Picking a side chain for this target means dealing with a surface of mixed character. The target is a four-helix bundle protein from bacteria, and the patch in question is crowded with lysines: Lys5, Lys12, Lys94, Lys96, Lys98 and Lys109. Among them sit a few greasy residues, Leu8, Ala11 and Val99, along with two acids, Glu4 and Glu103, and the polar His102 and Ser95. A binder has to satisfy the charges without giving up the small hydrophobic footholds between them. The structures here are computed models, and whether each change helps, hurts or does nothing was also judged by computation, not by experiment.

Target sequence: MMDEKDNLIVAKSYQFALMIIELYKFLSDNKREYVLSKQLLRSGTSIGANVDEAQAAISKKDFVSKMSIASKEARESKYWLLLLKDSGYIDNNKSKVKVLLHEIDSIIKILTSIVKTGQNNGK

Starting binder sequence: SLEEMKEGIEEIMALIKELMEEGFEEDEAILEYLMFNMNLIYPFSSIDNAIEELEDLEEFLEEVAEDEEVNSEQIEALLEAIRELIEALKQ

Structure prediction before any mutation:
Amino acid sequence: MMDEKDNLIVAKSYQFALMIIELYKFLSDNKREYVLSKQLLRSGTSIGANVDEAQAAISKKDFVSKMSIASKEARESKYWLLLLKDSGYIDNNKSKVKVLLHEIDSIIKILTSIVKTGQNNGK
Amino acid sequence: SLEEMKEGIEEIMALIKELMEEGFEEDEAILEYLMFNMNLIYPFSSIDNAIEELEDLEEFLEEVAEDEEVNSEQIEALLEAIRELIEALKQ
């Protein structure tokens, strides 16, 4: 049985990836923005990909390594989201932007906790 | 208690469904996000984890409530319901 935080991050990272795909389609179709949104698409879907790989980890060290990569991708994704917001590409979707920013902050907090726990208690 | 948690979450989910039927477009993303989070808590979160997630959602809604584009009555109703559940679970 997975830990509660592992179950949470699996679901949240997958849902975040779906929201990022929808944002990519919007930026591509409505704003003709393909550069920053593609960076966000890659980093935003990589979070869940690494979380998924971690579920098949063969050791705690391997698990923490995969979750650490997911954490780095989450921080990169937040950076791209902030750039898109602050440059004005997604001002018209204020509620969706607030949801995305809150969800990525939640994902970062959970991944940080998972990595710290794995480094301190996974011996 | 776990029974109080499940009943409280079910009440919040019912409120979200009622508000979704009202059709305020700007609130739709917020309501969907809240429903997603209620479903993550509802199955079998520990009371401590449920409080953490509810407090995180409380903070989110407080920020949203400052936004003039959302329906403030809908947001305040959700915020009140979440605050009441948090209080009940901490007793």
């Amino acid at each position: 049985m997975m830990d509660e935080k592992d179950n949470l991050i699996v679901a949240k990272s997958y849902q975040f990836a779906l929201m990022i795909i929808e944002l990519y389609k919007f930026l591509s179709d409505n704003k003709r923005e393909y550069v920053l949104s593609k960076q966000l698409l890659r980093s935003g879907t990589s979070i869940g990909a690494n979380v998924d790989e971690a579920q098949a980890a063969i050791s705690k060290k391997d698990f923490v390594s995969k979750m650490s990569i997911a954490s780095k991708e989450a921080r990169e994704s937040k950076y791209w989201l902030l750039l898109l917001k602050d440059s004005g590409y997604i001002d018209n979707n204020k509620s969706k932007v607030k949801v995305l920013l809150h969800e990525i902050d939640s994902i970062i907090k959970i991944l940080t906790s998972i990595v710290k726990t794995g480094q301190n208690n996974g011996k | 208690s776990l029974e109080e948690m499940k009943e409280g979450i079910e009440e919040i989910m019912a409120l979200i469904k009622e508000l979704m039927e009202e059709g305020f477009e700007e609130d739709e993303a917020i309501l969907e996000y809240l429903m997603f989070n209620m479903n993550l808590i509802y199955p079998f979160s520990s009371i401590d984890n449920a409080i953490e997630e509810l407090e995180d959602l409380e903070e989110f809604l407080e920020e949203v409530a400052e936004d003039e584009e959302v329906n403030s009555e809908q947001i305040e109703a959700l915020l009140e319901a979440i605050r009441e559940l948090i209080e009940a679970l901490k007793q």

The binder is a 91-residue minibinder that meets the target mainly through its second and third helices. In helix 2, Glu26 hydrogen-bonds to target Ser95, Tyr33 reaches Val99, His102 and Glu103, and Leu40 rests against Leu8 and Lys12. In helix 3, Asn49 meets Glu4, Asp56 pairs with His102 and Lys109, and Phe60 covers Lys98, Val99 and His102. In the loop after helix 3, Asp67 and Glu69 form salt bridges with Lys98 and Lys94. This design is the first running best.

The first step is Phe60Lys/Glu69Asp, which appears to impair predicted binding to the target severely. Phe60 lies on helix 3 against Lys98, Val99 and His102, while Glu69 holds Lys94 through a salt bridge. With both substitutions in place, the model no longer settles on a reliable arrangement, so no replacement contacts can be read. One likely factor is charge: Lys60 would bring a positive group to a spot already next to Lys98. Glu69Asp keeps its negative charge but is shorter, and the pair cannot say how much it contributes. The starting design stays the running best.

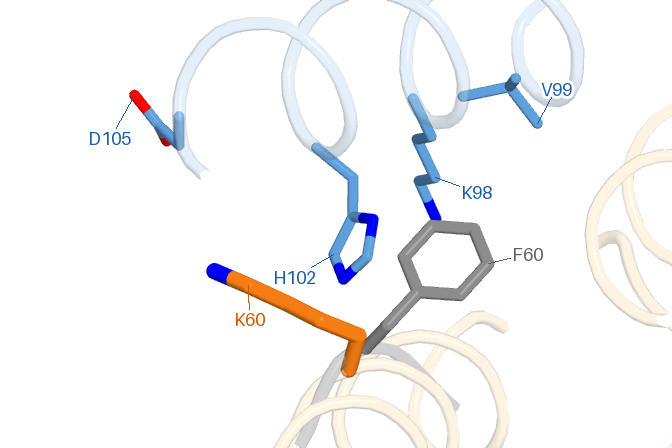
Close-up of Phe60Lys near target Lys98, Val99, His102 and Asp105, with the old side chain in gray, the new one in orange and the target's residues in blue. The close-ups each come from a single predicted structure, whose polar contacts are dashed; the text counts only contacts that most of the models share.

Next comes a substitution on helix 1. Under the Glu22Gln variant, interaction with the target is predicted to be unaffected. Glu22 has no lasting contact with the target, and neither does Gln22, so removing its negative charge probably matters little. The model does lose the salt bridge between the binder's Asp56 and target Lys109, some distance from the edit, yet the predicted outcome hardly moves. The substitution is not carried forward.

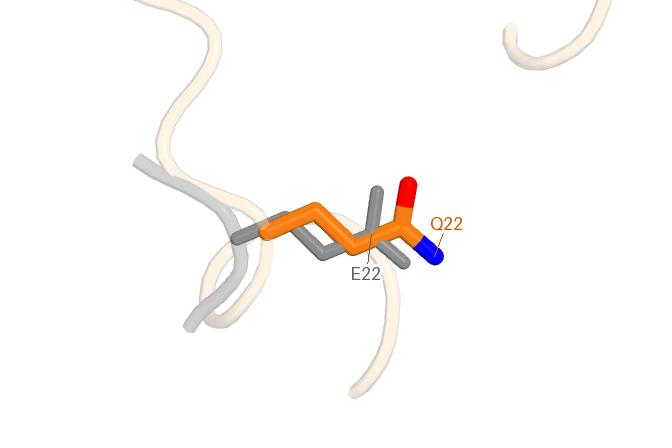
Close-up of Glu22Gln, where no target residue is close enough to be drawn.

The third step is Glu26Arg/Asp56Glu, which seems to diminish predicted affinity greatly. Glu26, on helix 2, hydrogen-bonds to Ser95 through both its backbone and its side chain. Asp56, on helix 3, hydrogen-bonds to His102 and forms a salt bridge with Lys109. The variant has no trustworthy modelled arrangement, so what the new side chains do is unknown. Arg26 reverses the charge close to several target lysines, which may be costly, whereas Glu56 keeps the acid and only lengthens it. Since the two were changed together, the blame remains unassigned, and the running best is unchanged.

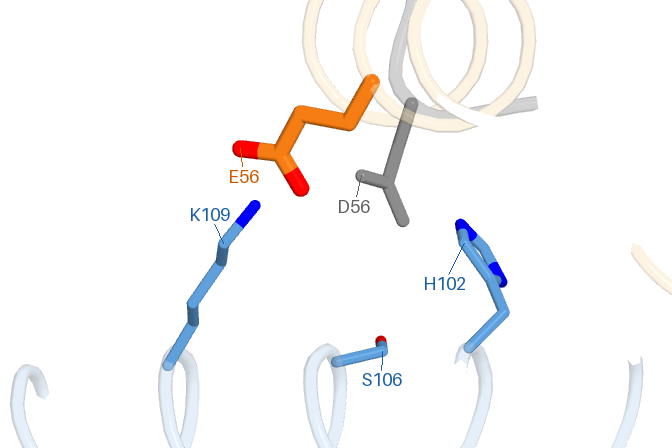
Close-up of Asp56Glu near target His102, Ser106 and Lys109, with the variant laid onto the earlier design's pose.

Phe60 is then changed alone. Phe60His appears to impair predicted binding to the target, again by a large margin. The original phenylalanine spreads over Lys98, Val99 and His102, and the variant offers no dependable contacts to compare. Histidine is still aromatic, but it is smaller and more polar, so a plausible reading is that this spot needs the larger hydrophobic ring. As a single substitution, this is cleaner evidence than the first step that Phe60 matters. Phenylalanine stays.

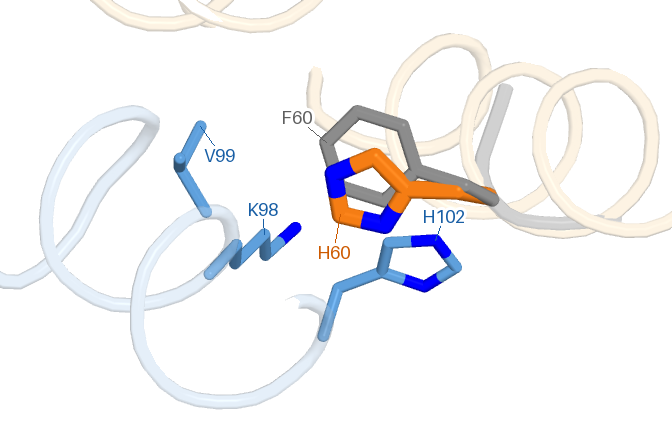
Close-up of Phe60His near target Lys98, Val99 and His102.

Under the Ile30Gln variant, interaction with the target is expected to be disfavoured, plainly though not drastically. Ile30 sits on helix 2 and touches Ser95, and Gln30 touches the same residue. The contact list therefore doesn't explain the drop. The clearest difference is that a hydrophobic side chain has become a polar one, which may be less suited to a position facing the target. Isoleucine is kept in the running best.

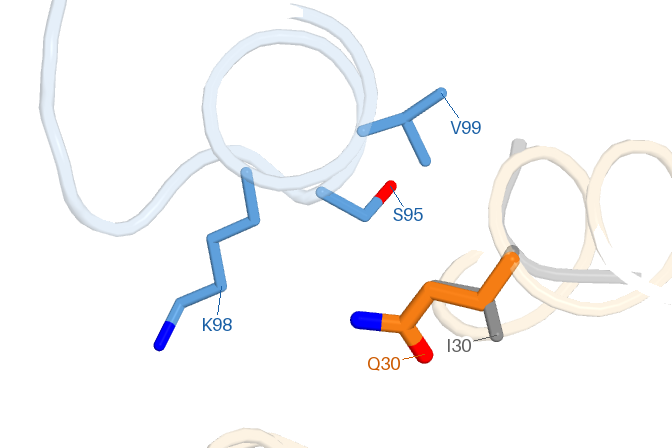
Close-up of Ile30Gln near target Ser95, Lys98 and Val99.

The same position returns in Ile30Leu/Asp56Leu, which seems to diminish predicted affinity greatly. Leu30 keeps only a marginal touch on Ser95 and Val99. At position 56, the backbone hydrogen bond to His102 survives, but the side chain's own hydrogen bond to His102 and its salt bridge with Lys109 are gone. Leucine has no charge to offer a lysine, so the loss of that acid probably contributes. Still, the two substitutions came together and their effects can't be separated. Neither is carried forward.

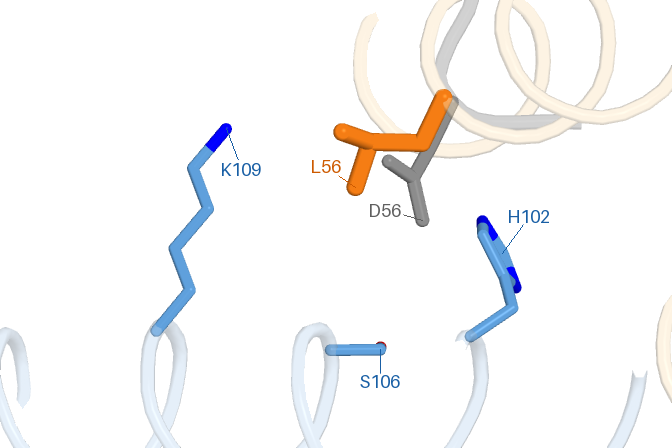
Close-up of Asp56Leu near target His102, Ser106 and Lys109.

Leu40Tyr appears to impair predicted binding to the target to a plain degree. Leu40, toward the end of helix 2, nestles against Leu8 and Lys12, and Tyr40 makes no lasting contact at all. The disturbance reaches further: Phe36 and Asn37 lose their contacts with Lys12, and Asp56 loses its backbone hydrogen bond to His102. Perhaps the bulkier, more polar tyrosine does not fit where leucine did. The running best keeps Leu40.

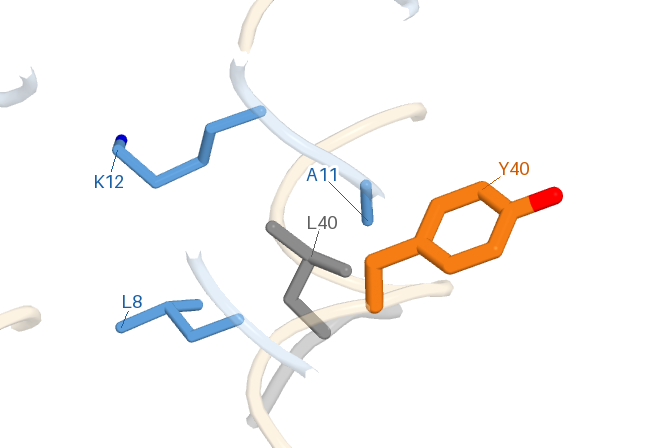
Close-up of Leu40Tyr near target Leu8, Ala11 and Lys12.

Under the Tyr33Leu/Glu69Asp variant, interaction with the target is predicted to be strongly disfavoured. Tyr33, in the middle of helix 2, lies against Val99, His102 and Glu103 and also hydrogen-bonds to the last two. Glu69 again supplies the salt bridge to Lys94. No reliable arrangement emerges for the variant. Leucine could still offer a hydrophobic surface, but it has no hydroxyl with which to hydrogen-bond, and that may be part of the cost. Glu69Asp could contribute as well, so the result belongs to the pair. Both original residues remain.

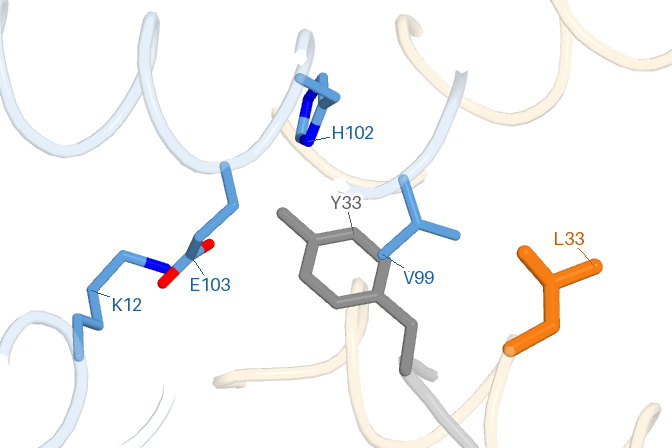
Close-up of Tyr33Leu near target Lys12, Val99, His102 and Glu103, with the variant laid onto the earlier design's pose.

Asp56Asn/Phe60Arg seems to diminish predicted affinity, and the fall is large. These two helix 3 residues normally divide the work, with Asp56 on His102 and Lys109, and Phe60 on Lys98, Val99 and His102. Once more the model gives no firm placement for the new side chains. Asn56 loses the negative charge that pairs with Lys109, and Arg60 adds a positive charge beside Lys98. Both changes look unfavourable for a lysine-rich surface, though their shares can't be told apart. The running best stands.

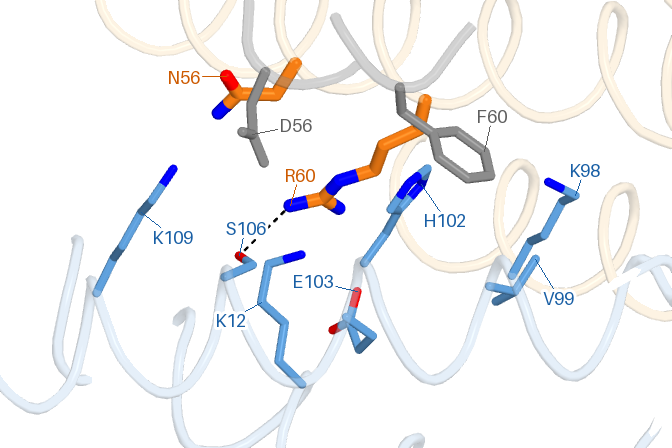
Close-up of Phe60Arg and Asp56Asn near target Lys12, Lys98, Val99, His102, Glu103, Ser106 and Lys109.

Two neighbours on helix 2 change next. Phe36Ile/Asn37Ile appears to have no effect on predicted binding to the target. Phe36 begins against Lys12 and Gln15, and Ile36 keeps only Gln15. Asn37 begins with a hydrogen bond to Lys12, while Ile37 merely grazes Lys12 and Glu103. Tyr33 also loses its hydrogen bond to His102, and Asp67 gives up some of its contact with Lys98. On the other side of the ledger, the binder's Glu53 gains a salt bridge with Lys12. That new charge pairing may offset some of the losses, but the contacts do not prove it. The pair is not kept.

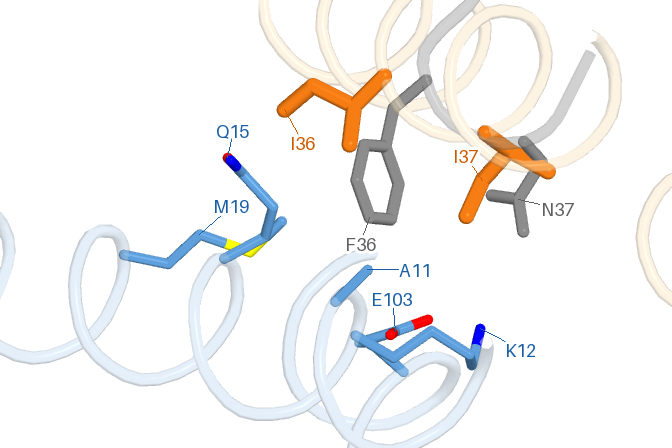
Close-up of Phe36Ile and Asn37Ile near target Ala11, Lys12, Gln15, Met19 and Glu103.

Under the Glu7Lys/Glu26Gly variant, interaction with the target is expected to be strongly disfavoured. Glu7, on helix 1, touches nothing on the target before or after the change. Glu26 loses all its hydrogen bonds to Ser95, as Gly26 makes no lasting contact. Asp27 picks up a contact with Ser95, but Ala29, Leu40 and Asn49 each lose one elsewhere. Glycine has no side chain to replace the lost hydrogen bonds, which makes Glu26Gly the likelier source of harm, although Glu7Lys was not tested alone. The running best remains the starting design.

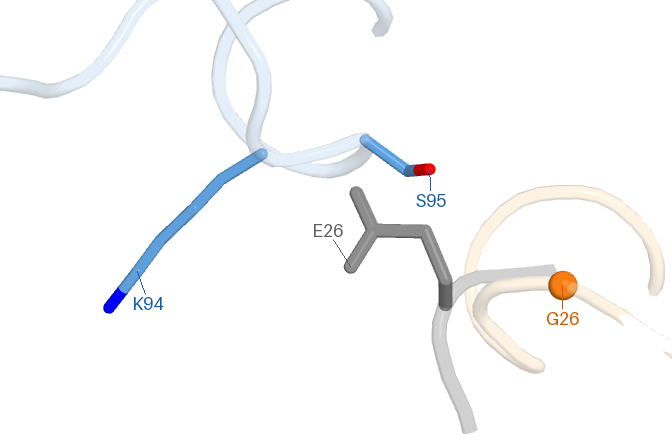
Close-up of Glu26Gly near target Lys94 and Ser95.

Attention moves to the start of helix 3. Asn49Leu seems to enhance predicted affinity, a plain gain over the running best. Asn49 both touches Glu4 and hydrogen-bonds to it. Leu49 gives up that hydrogen bond, but lies against Glu4 and Lys5 together. The likely advantage is a larger hydrophobic surface at the contact, which seems to outweigh one polar interaction. Because this is a single substitution, the credit is clear. Leu49 is carried forward, and later steps build on it.

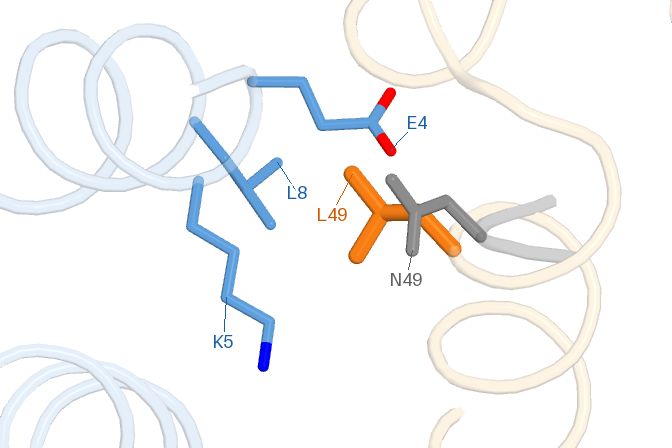
Close-up of Asn49Leu near target Glu4, Lys5 and Leu8.

With Leu49 in place, position 40 is tried again. Leu40Tyr appears to impair predicted binding to the target, as plainly as before. In this background Leu40 touches Leu8, Ala11 and Lys12, and Tyr40 holds on to the first two but loses Lys12. Phe44 gains contact with Glu4 and Leu8, and Ser45 gains a backbone hydrogen bond to Glu4, while Ser46 loses its side-chain one. A tally of contacts doesn't account for the decline. Leucine's compact, nonpolar shape may simply suit the spot better. The new running best keeps it.

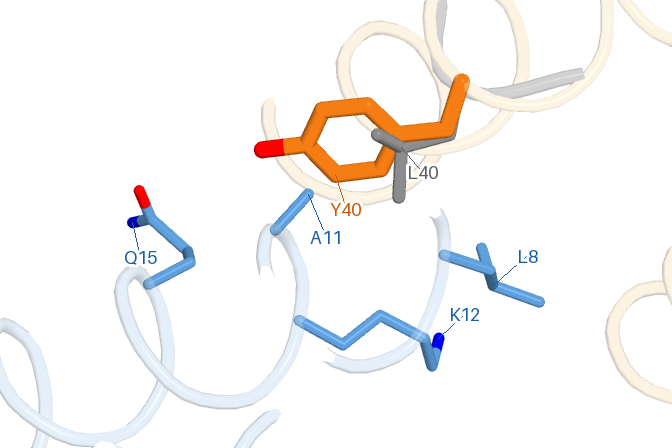
Close-up of Leu40Tyr near target Leu8, Ala11, Lys12 and Gln15, in the design that carries Leu49.

Under the Phe44Tyr/Asp56Glu variant, interaction with the target is predicted to be unaffected. Phe44, in the loop between helices 2 and 3, only brushes Glu4, and so does Tyr44. Glu56 keeps the backbone hydrogen bond to His102 but loses the salt bridge with Lys109. An added hydroxyl at the edge of the contact probably changes little, and here the lost salt bridge carries no visible penalty. Neither substitution is adopted.

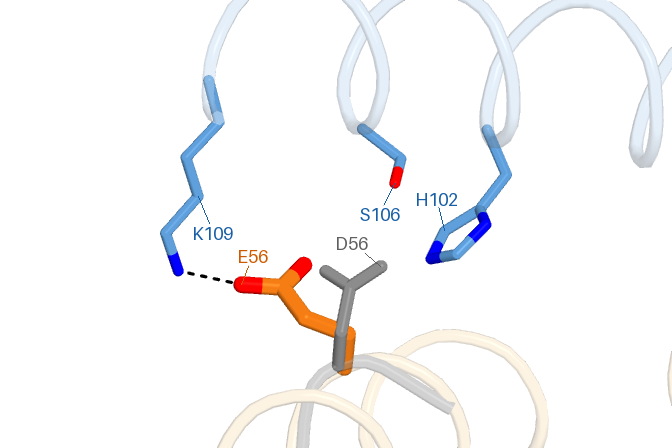
Close-up of Asp56Glu near target His102, Ser106 and Lys109, in the design that carries Leu49.

The same loop changes again in Phe44Leu/Ser45Asn, which seems to enhance predicted affinity plainly. Phe44 and Ser45 each have only a glancing contact with Glu4. Afterwards Leu44 lies firmly against Glu4, and Asn45 gives it a backbone hydrogen bond, though Ser46 loses its side-chain hydrogen bond to the same residue. The smaller leucine may sit more comfortably here than the bulky ring, but the two substitutions share the credit. Both are carried forward with Leu49.

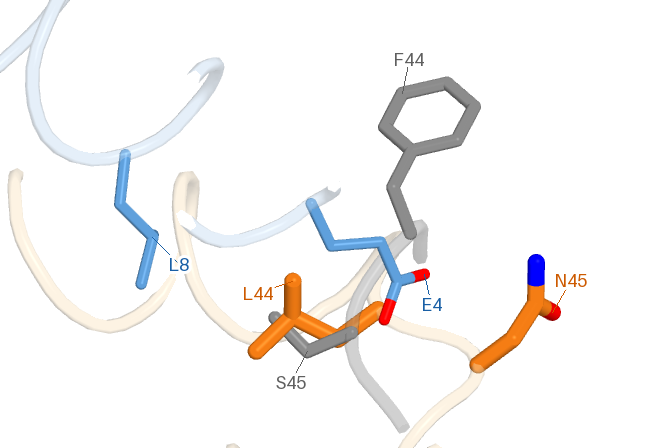
Close-up of Phe44Leu and Ser45Asn near target Glu4 and Leu8.

Leu40Met/Phe60Tyr appears to impair predicted binding to the target severely. Met40 keeps every contact that Leu40 had, with Leu8, Ala11 and Lys12. Tyr60 still reaches Val99 and His102 but loses Lys98. The added polar hydroxyl on a largely hydrophobic contact may be part of the problem, yet one lost contact seems too little to explain so large a drop, and methionine's share is unknown. The running best keeps Leu40 and Phe60.

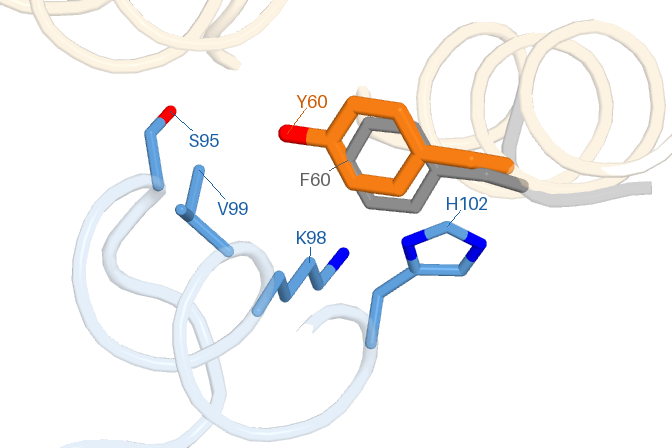
Close-up of Phe60Tyr near target Ser95, Lys98, Val99 and His102.

The overall best is therefore the design carrying Phe44Leu, Ser45Asn and Asn49Leu, and its predicted binding is far better than that of the starting design.

Final binder sequence: SLEEMKEGIEEIMALIKELMEEGFEEDEAILEYLMFNMNLIYPLNSIDLAIEELEDLEEFLEEVAEDEEVNSEQIEALLEAIRELIEALKQ

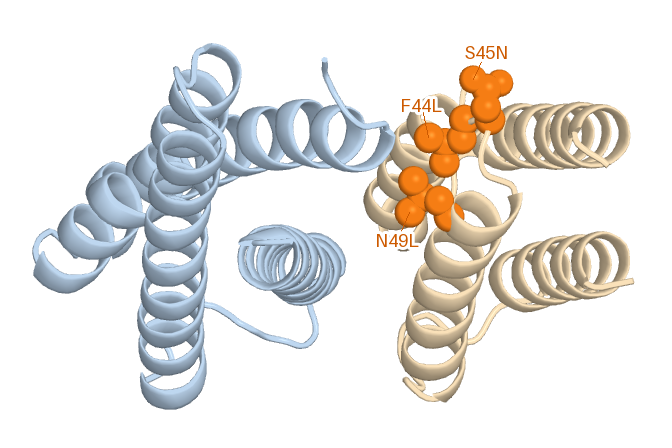
The whole final complex, with the target in pale blue, the binder in pale orange and the side chains that differ from the start as orange spheres.

Taken together, the predictions favor a binder that treats this target as three neighbouring zones. Around Glu4, Lys5 and Leu8, they favor leucine at position 49, and leucine at 44 alongside asparagine at 45, with that pair's credit shared. Next door, Leu40 is best left alone: tyrosine does worse in two backgrounds, and methionine has been tried only beside a change at Phe60.

Around Lys98, Val99 and His102, the predictions favor phenylalanine at position 60. Every replacement there, whether positively charged, smaller or more polar, comes with a large predicted loss, and histidine shows this on its own. Tyr33 looks worth keeping for its mix of ring and hydrogen bonds, though its only test was paired.

At Ser95, Glu26 appears valuable, since both variants that lack it fare much worse, each with a second change. Ile30 should stay hydrophobic, and leucine there is unproven. Near Lys109, an acid at position 56 is the sensible choice. Glutamate is tolerated in one pairing, while leucine and asparagine appear only in pairs that do badly. Glu69 is unresolved, because aspartate was never tested alone.

What to avoid is extra positive charge beside the lysines and polar replacements at the hydrophobic footholds. Positions 36 and 37 seem more forgiving, at least when both become isoleucine, and Glu22, which makes no contact, tolerates glutamine.